Nanobody design against ribosome-binding factor A

The target is ribosome-binding factor A from Alphaproteobacteria: MNPKGPSQRQLRVGELIKRVLGELLMRGDLHEEPILTRGNVLISEVRPSPDLRHAQVYVAAHGQVETAEAVAALNRMRHQLKGKVARSVRLKFATDLHFAADGSFDEADRIGQLLAGKS

The starting binder is a nanobody, numbered sequentially along its chain: QLQLVESGGGLVQPGGSLRLSCAASGFTLSYSDLAWVRQPHGKGLEYIATIRGDEAKTYYSDSVKGRFTISRDNAKNTLYLQMNSLKPEDTAMYYCARLDFIGGKDELYKGQGTQVTVSS

The predicted pose of the binder on its target:
Amino acid sequence: MNPKGPSQRQLRVGELIKRVLGELLMRGDLHEEPILTRGNVLISEVRPSPDLRHAQVYVAAHGQVETAEAVAALNRMRHQLKGKVARSVRLKFATDLHFAADGSFDEADRIGQLLAGKS
Amino acid sequence: QLQLVESGGGLVQPGGSLRLSCAASGFTLSYSDLAWVRQPHGKGLEYIATIRGDEAKTYYSDSVKGRFTISRDNAKNTLYLQMNSLKPEDTAMYYCARLDFIGGKDELYKGQGTQVTVSS
């Protein structure tokens, strides 16, 4: 379905989403989830799907904020964040955001679960 | 035609080294989310390592961390796995894979594999 890998448009949109989400976290405007307002949560990478309708958003946290808790908080706010991002990224539709933890243990868990369905 | 072709497997003594290669055709490896996975005989697939993003960030399973190194050569469109300090439990069929994020989910596309046998 994507024989050539990420397009220049995917890479550009990924960088725009990353910057918008980073600014929202920096400003501390996400008051419905206090854990996100402490400056301890960052977006490490954004990987849009080829059709740009979905984006996998990798999250890291530090200090007294656990990455899993930050990911859960961001996922609870998915619809609100989708709207905020859509206003800054000029697409015909809003991109669905899928937040995931960014670490070696979390990567092993993600890939391991995917492999469990393979022979 | 999209293909992933592994090579470099073989028989090696414990403590030895081996470098696996994965030649990609039909797509470009740069910026792709790529992995090595293995399947010991009669067992399920096991995660080994990933390399992803334009900065080539690498991740490893605990079982291989410090002994294996994933890398890619964008000019040759080739993914590598350098395996050092090999142990009998590393014996498996080794596959390279591309992970695509489609429809909000990861999809895995793997090659045919290359056999690595570590025996004393």

Every structure and every effect on binding described here comes from computation rather than measurement.

1. What happens when the binder takes Tyr31Arg and Asp33Lys? The variant greatly underperforms the starting design in silico. Tyr31 originally rests against target Pro6 and Leu11, and Asp33 forms a salt bridge with target Arg47. Lysine may turn that attraction into repulsion, but the variant cannot be placed reliably, and neither substitution is tested alone here.

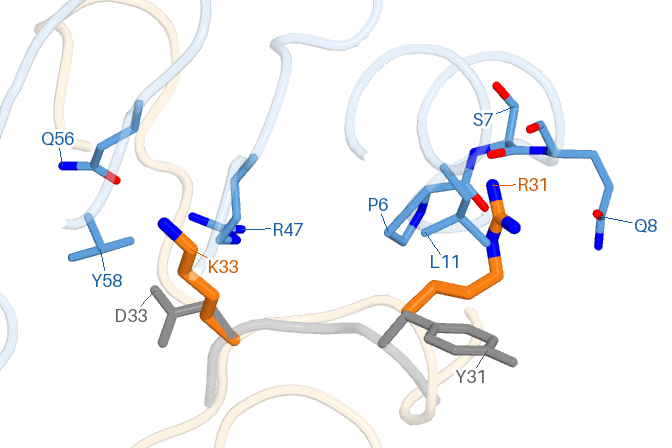
Tyr31Arg and Asp33Lys are overlaid on the earlier pose near target Pro6, Leu11 and Arg47, with old side chains gray, new ones orange and target residues blue. These views use one predicted model apiece and draw its polar contacts as dashes; a bond that most other predictions lack is treated as absent in the text.

2. How does Asp33Lys fare alongside Lys57Arg? A much weaker binder is expected. Both original side chains form salt bridges, Asp33 with target Arg47 and Lys57 with target Asp102. The new contacts are uncertain, but since arginine preserves the charge at 57, the reversal at 33 is the likelier cause.

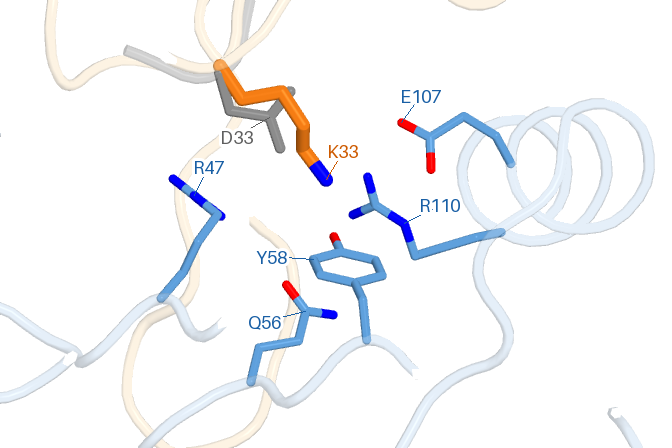
Asp33Lys is overlaid on the earlier pose near target Arg47, Glu107 and Arg110.

3. What do Thr50Lys and Gly103His do together? This variant underperforms in silico. Thr50 hydrogen-bonds to target Glu107 and lies against target Ile111, while binder Gly103 grazes target His54. Lysine might seem a natural partner for the glutamate, yet no dependable arrangement emerges. Either larger side chain could be hard to accommodate.

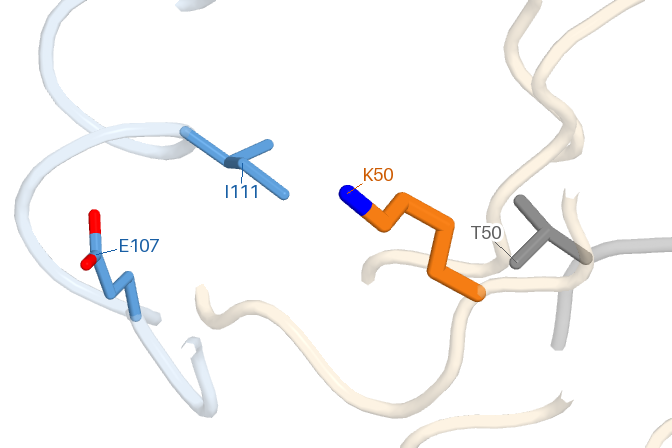
Thr50Lys is shown beside target Glu107 and Ile111.

4. What follows from Tyr31Phe, Thr50Tyr and Gly103Leu? The expected result is a far weaker binder, so the starting design remains the current lead. Phenylalanine keeps the ring that meets target Pro6 and Leu11, whereas the other substitutions add bulk near target Glu107 and His54. Crowding is plausible, though there is no trustworthy structure to confirm it.

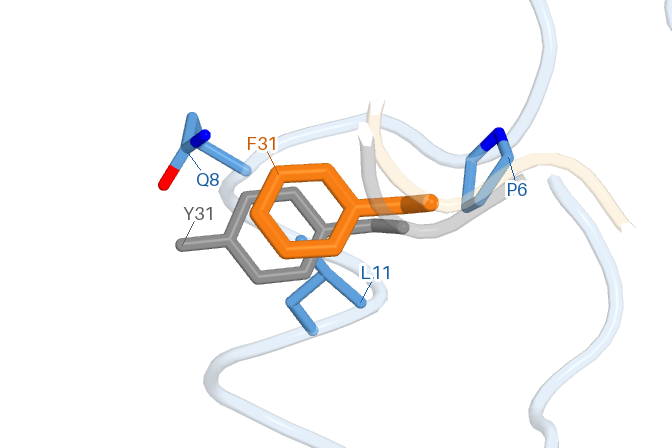
Tyr31Phe appears with target Pro6, Gln8 and Leu11.

5. How does the binder respond to Tyr59Phe and Phe101Arg? It underperforms the current lead in silico. Phe59 keeps the packing against target Gly103, Ser104 and Glu107 but, lacking a hydroxyl, loses the hydrogen bond to Asp102. Arg101 gives up packing along target His54, Ala55, Gln56 and His98 for a salt bridge with Glu107, close to the like-charged Arg110. Binder Asp106 also loses its bridge to that arginine. Any of these changes could contribute.

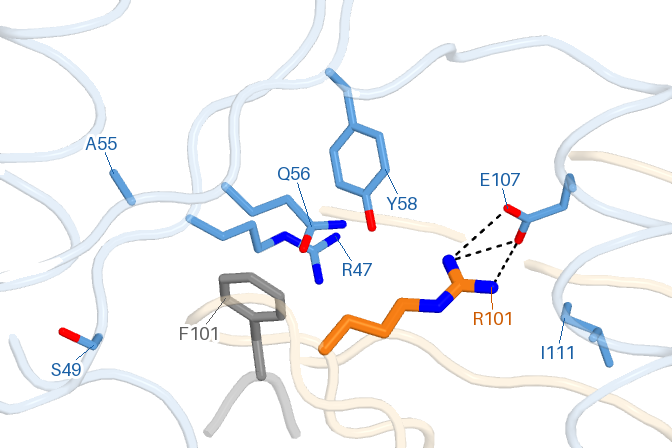
Phe101Arg is shown among target Ala55, Gln56 and Glu107.

6. What is the effect of Gly26Tyr with Lys57Arg? The variant outperforms the starting design in silico and becomes the current lead. Where Lys57 pairs with target Asp102, Arg57 pairs with target Glu45 and hydrogen-bonds to the backbone of target Ser44, despite the target's Lys18 nearby. Tyr26 only brushes target Pro3, and Tyr59 loses contact with target Ser104. Arginine's broad hydrogen-bonding group may explain the gain, but its effect is not isolated.

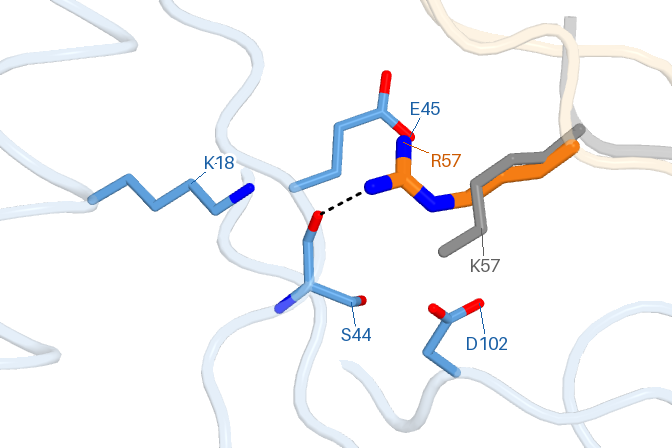
Lys57Arg appears with target Lys18, Ser44, Glu45 and Asp102.

7. What does Asp33Lys do on its own? It is expected to make a much weaker binder. In the current lead, Asp33 forms salt bridges with target Arg47 and Arg110, although the target's acidic Glu107 is close. The variant has no reliable pose, but repulsion between lysine and those arginines is a reasonable inference.

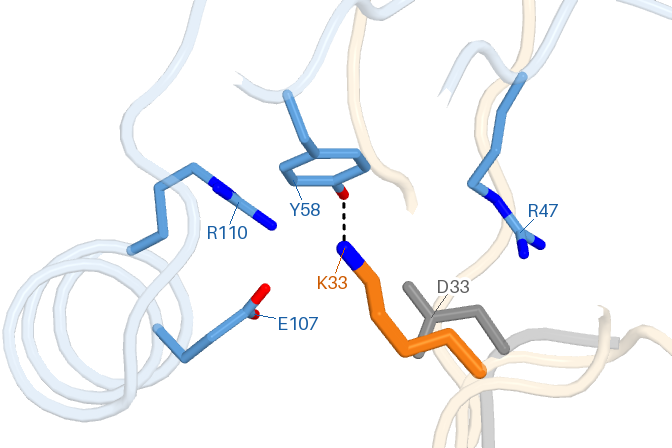
Asp33Lys is shown with target Arg47, Tyr58, Glu107 and Arg110.

8. How do Tyr26Leu, Thr28Glu and Leu108Trp compare with the current lead? Together they underperform by a wide margin in silico. Tyr26 and Thr28 only skim target Pro3 and Lys4, while Leu108 nestles against target Leu114 and Lys118. Tryptophan may be too bulky there, though the new contacts are unresolved and the other substitutions could also matter.

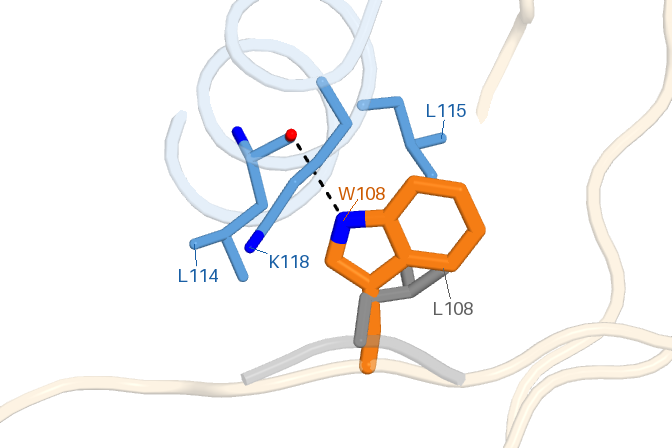
Leu108Trp appears beside target Leu114, Leu115 and Lys118.

9. What comes of Leu29Ile, Tyr31Arg and Asp33Pro? This variant is expected to be a stronger binder, and all three substitutions carry forward. Position 29 makes no lasting target contact before or after, and Arg31 preserves the packing on target Pro6 and Leu11. Pro33 still touches target Arg47 but forfeits the aspartate's salt bridges. Elsewhere, binder Arg52 gains packing on target Glu45, and binder Asp106 loses its bridge to target Arg110. These contacts do not readily explain the improvement.

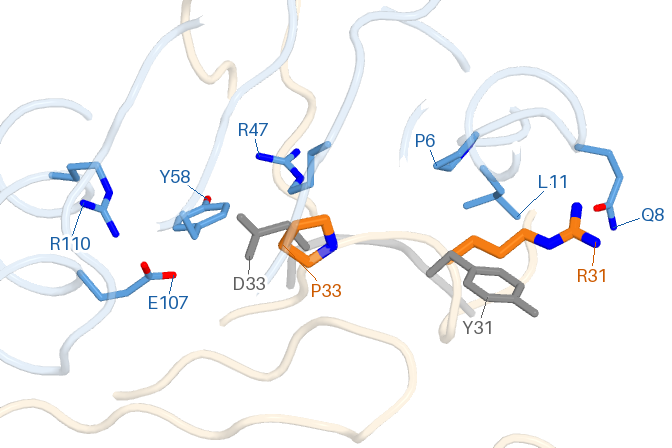
Tyr31Arg and Asp33Pro are shown with target Pro6, Leu11, Arg47 and Arg110.

10. Where does Pro33Lys leave the design? In silico, it underperforms the current lead heavily. Proline sits against target Arg47, whereas the lysine variant cannot be positioned with confidence. With no salt bridge at 33 to lose, the result suggests that lysine's own charge or length is the difficulty.

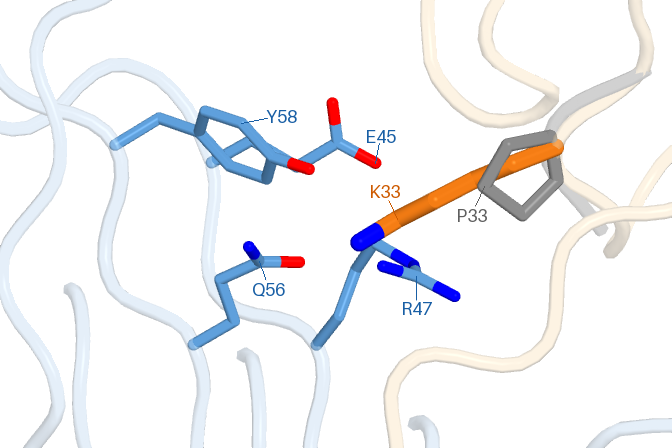
Pro33Lys is overlaid on the earlier pose near target Glu45, Arg47 and Tyr58.

11. What happens with Phe101Gln and Ile102Met? A far weaker binder is expected. Phe101 covers target His54, Ala55, Gln56 and His98, and Ile102 meets target Met1 and Pro50. Polar glutamine may substitute poorly for a flat ring on these strands, but the new geometry is uncertain and methionine may share responsibility.

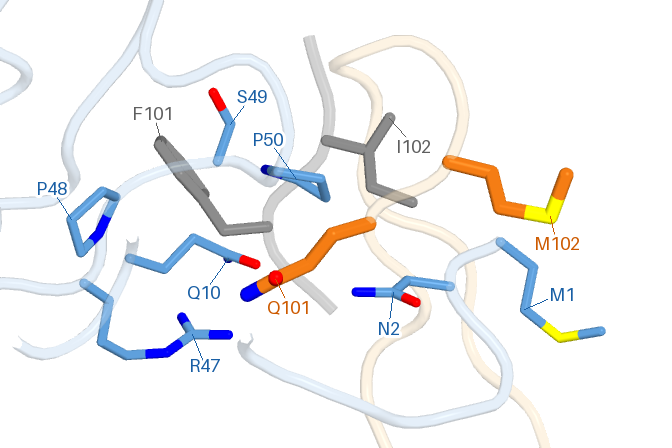
Phe101Gln and Ile102Met are overlaid on the earlier pose near target Met1, Arg47 and Pro50.

12. How does Asp106Val fare? It greatly underperforms in silico. Asp106 forms a salt bridge with target Arg47 in the current lead, which valine cannot do. Although no dependable complex is predicted, leaving that arginine without this acidic partner is a likely cost.

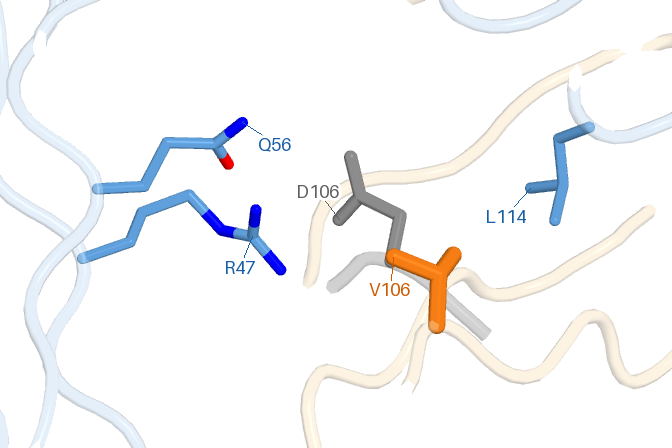
Asp106Val is overlaid on the earlier pose near target Arg47, Gln56 and Leu114.

13. What results from Thr28Asp plus Gly103Ser? The variant is expected to be a much weaker binder. Thr28 has no persistent target contact, binder Gly103 scarcely reaches target His54, and the variant's placement is unclear, so contacts offer little explanation. Glycine may permit a loop shape that other residues disfavor.

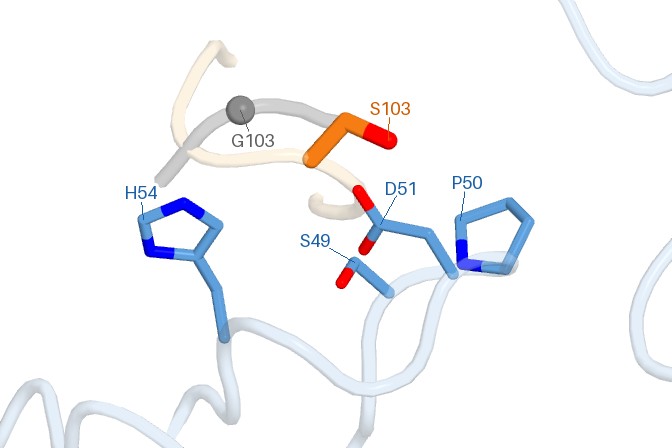
Gly103Ser is overlaid on the earlier pose near target Pro50, Asp51 and His54.

14. What if Pro33Asp and Arg57Lys restore the starting residues at those positions? The pair underperforms the current lead in silico. Asp33 touches target Arg47, as proline does, without recovering a salt bridge. Lys57 pairs with target Asp102 in place of Ser44 and Glu45. Binder Arg52 also loses packing on target Glu45, and these losses may outweigh new contacts from binder Asp106 to target Arg110 and Leu114.

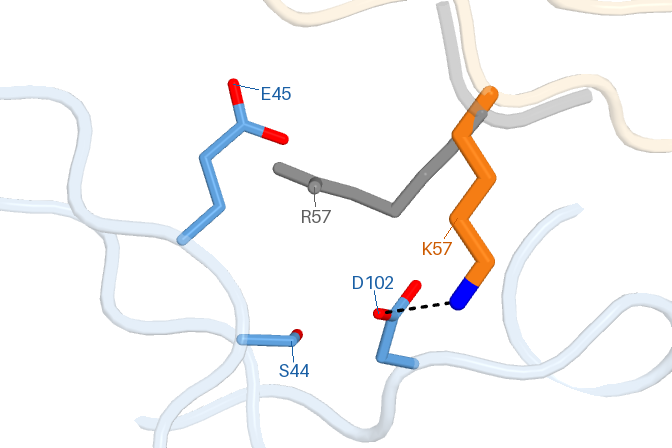
Arg57Lys appears with target Ser44, Glu45 and Asp102.

15. What does Ser32Val change? The variant outperforms the current lead in silico and replaces it. Serine hardly reaches target Gly5 and Pro6, whereas valine packs against Pro6. Its branched, nonpolar side chain probably suits the proline ring better.

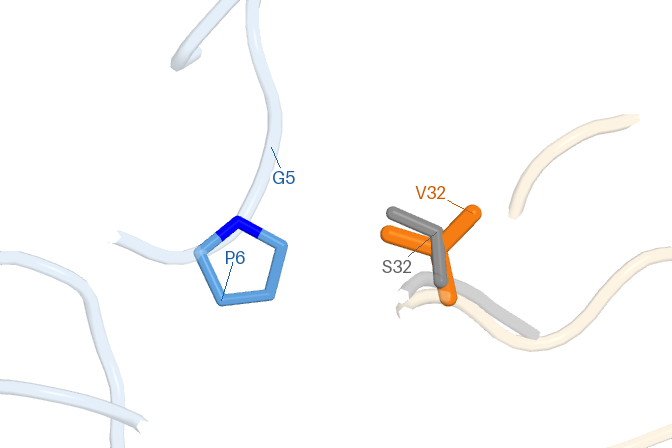
Ser32Val is shown beside target Gly5 and Pro6.

16. How do Arg31Pro, Asp100Trp and Tyr109Lys perform together? They are expected to yield a far weaker binder. Arg31 lies against target Pro6 and Leu11, Tyr109 contacts target Met1, and Asp100 lightly touches target Met1, Asn2 and Arg47. Lost packing, added bulk or a distorted loop could be responsible, but no reliable structure distinguishes them.

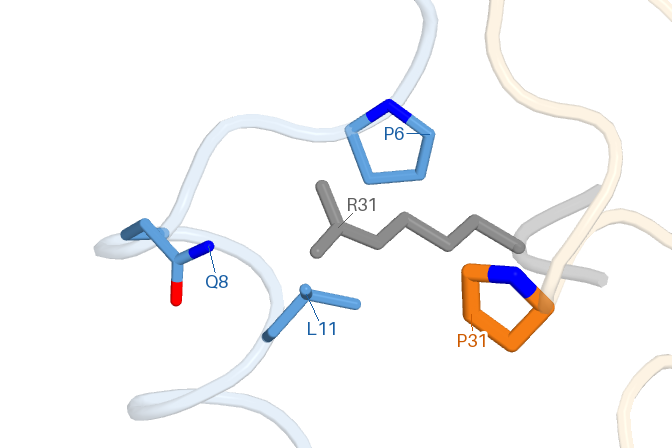
Arg31Pro is overlaid on the earlier pose near target Pro6, Gln8 and Leu11.

The best design is variant 15, which far outperforms the start in silico. It carries Gly26Tyr, Leu29Ile, Tyr31Arg, Ser32Val, Asp33Pro and Lys57Arg.

Its sequence is: QLQLVESGGGLVQPGGSLRLSCAASYFTISRVPLAWVRQPHGKGLEYIATIRGDEARTYYSDSVKGRFTISRDNAKNTLYLQMNSLKPEDTAMYYCARLDFIGGKDELYKGQGTQVTVSS

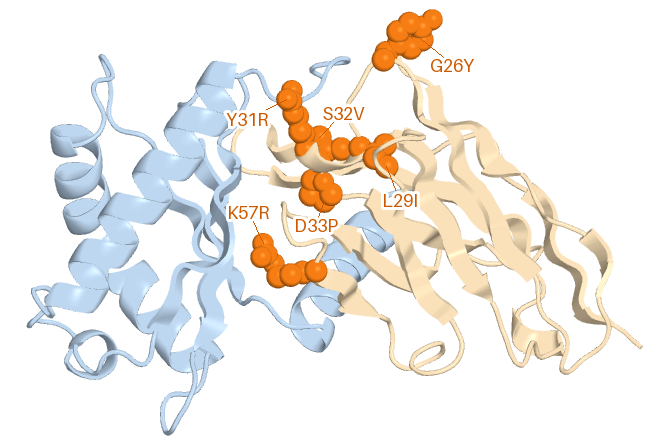
The final complex shows the target in pale blue and the binder in pale orange, with side chains that differ from the start as orange spheres.

The predictions favor a binder that combines nonpolar packing with well-placed charges. Valine at 32, the only gain isolated to one substitution, joins the long side chain at 31 against target Pro6. An aromatic ring at 101 covers the target's strands around His54 and His98. Binder Val37, Leu45, Tyr47, Leu99 and Leu108 supply hydrophobic contacts to the target's helical stretch from Ala108 to Leu115, although none is tested alone.

Among polar contacts, the predictions favor an acid at 106 facing target Arg47, and arginines at 52 and 57 facing the target's acidic patch. In the final model, Arg52 pairs with target Glu45, Asp102 and Glu107, while Arg57 reaches target Asp102 and the Ser44 backbone. Binder Tyr59 adds a hydrogen bond to the same aspartate.

The clearest things to avoid are lysine at 33, where proline or aspartate is accommodated, and valine in place of Asp106. Larger residues at binder positions 50, 103 and 108 and polar replacements for Phe101 also appear disfavored, though that evidence comes only from combined substitutions.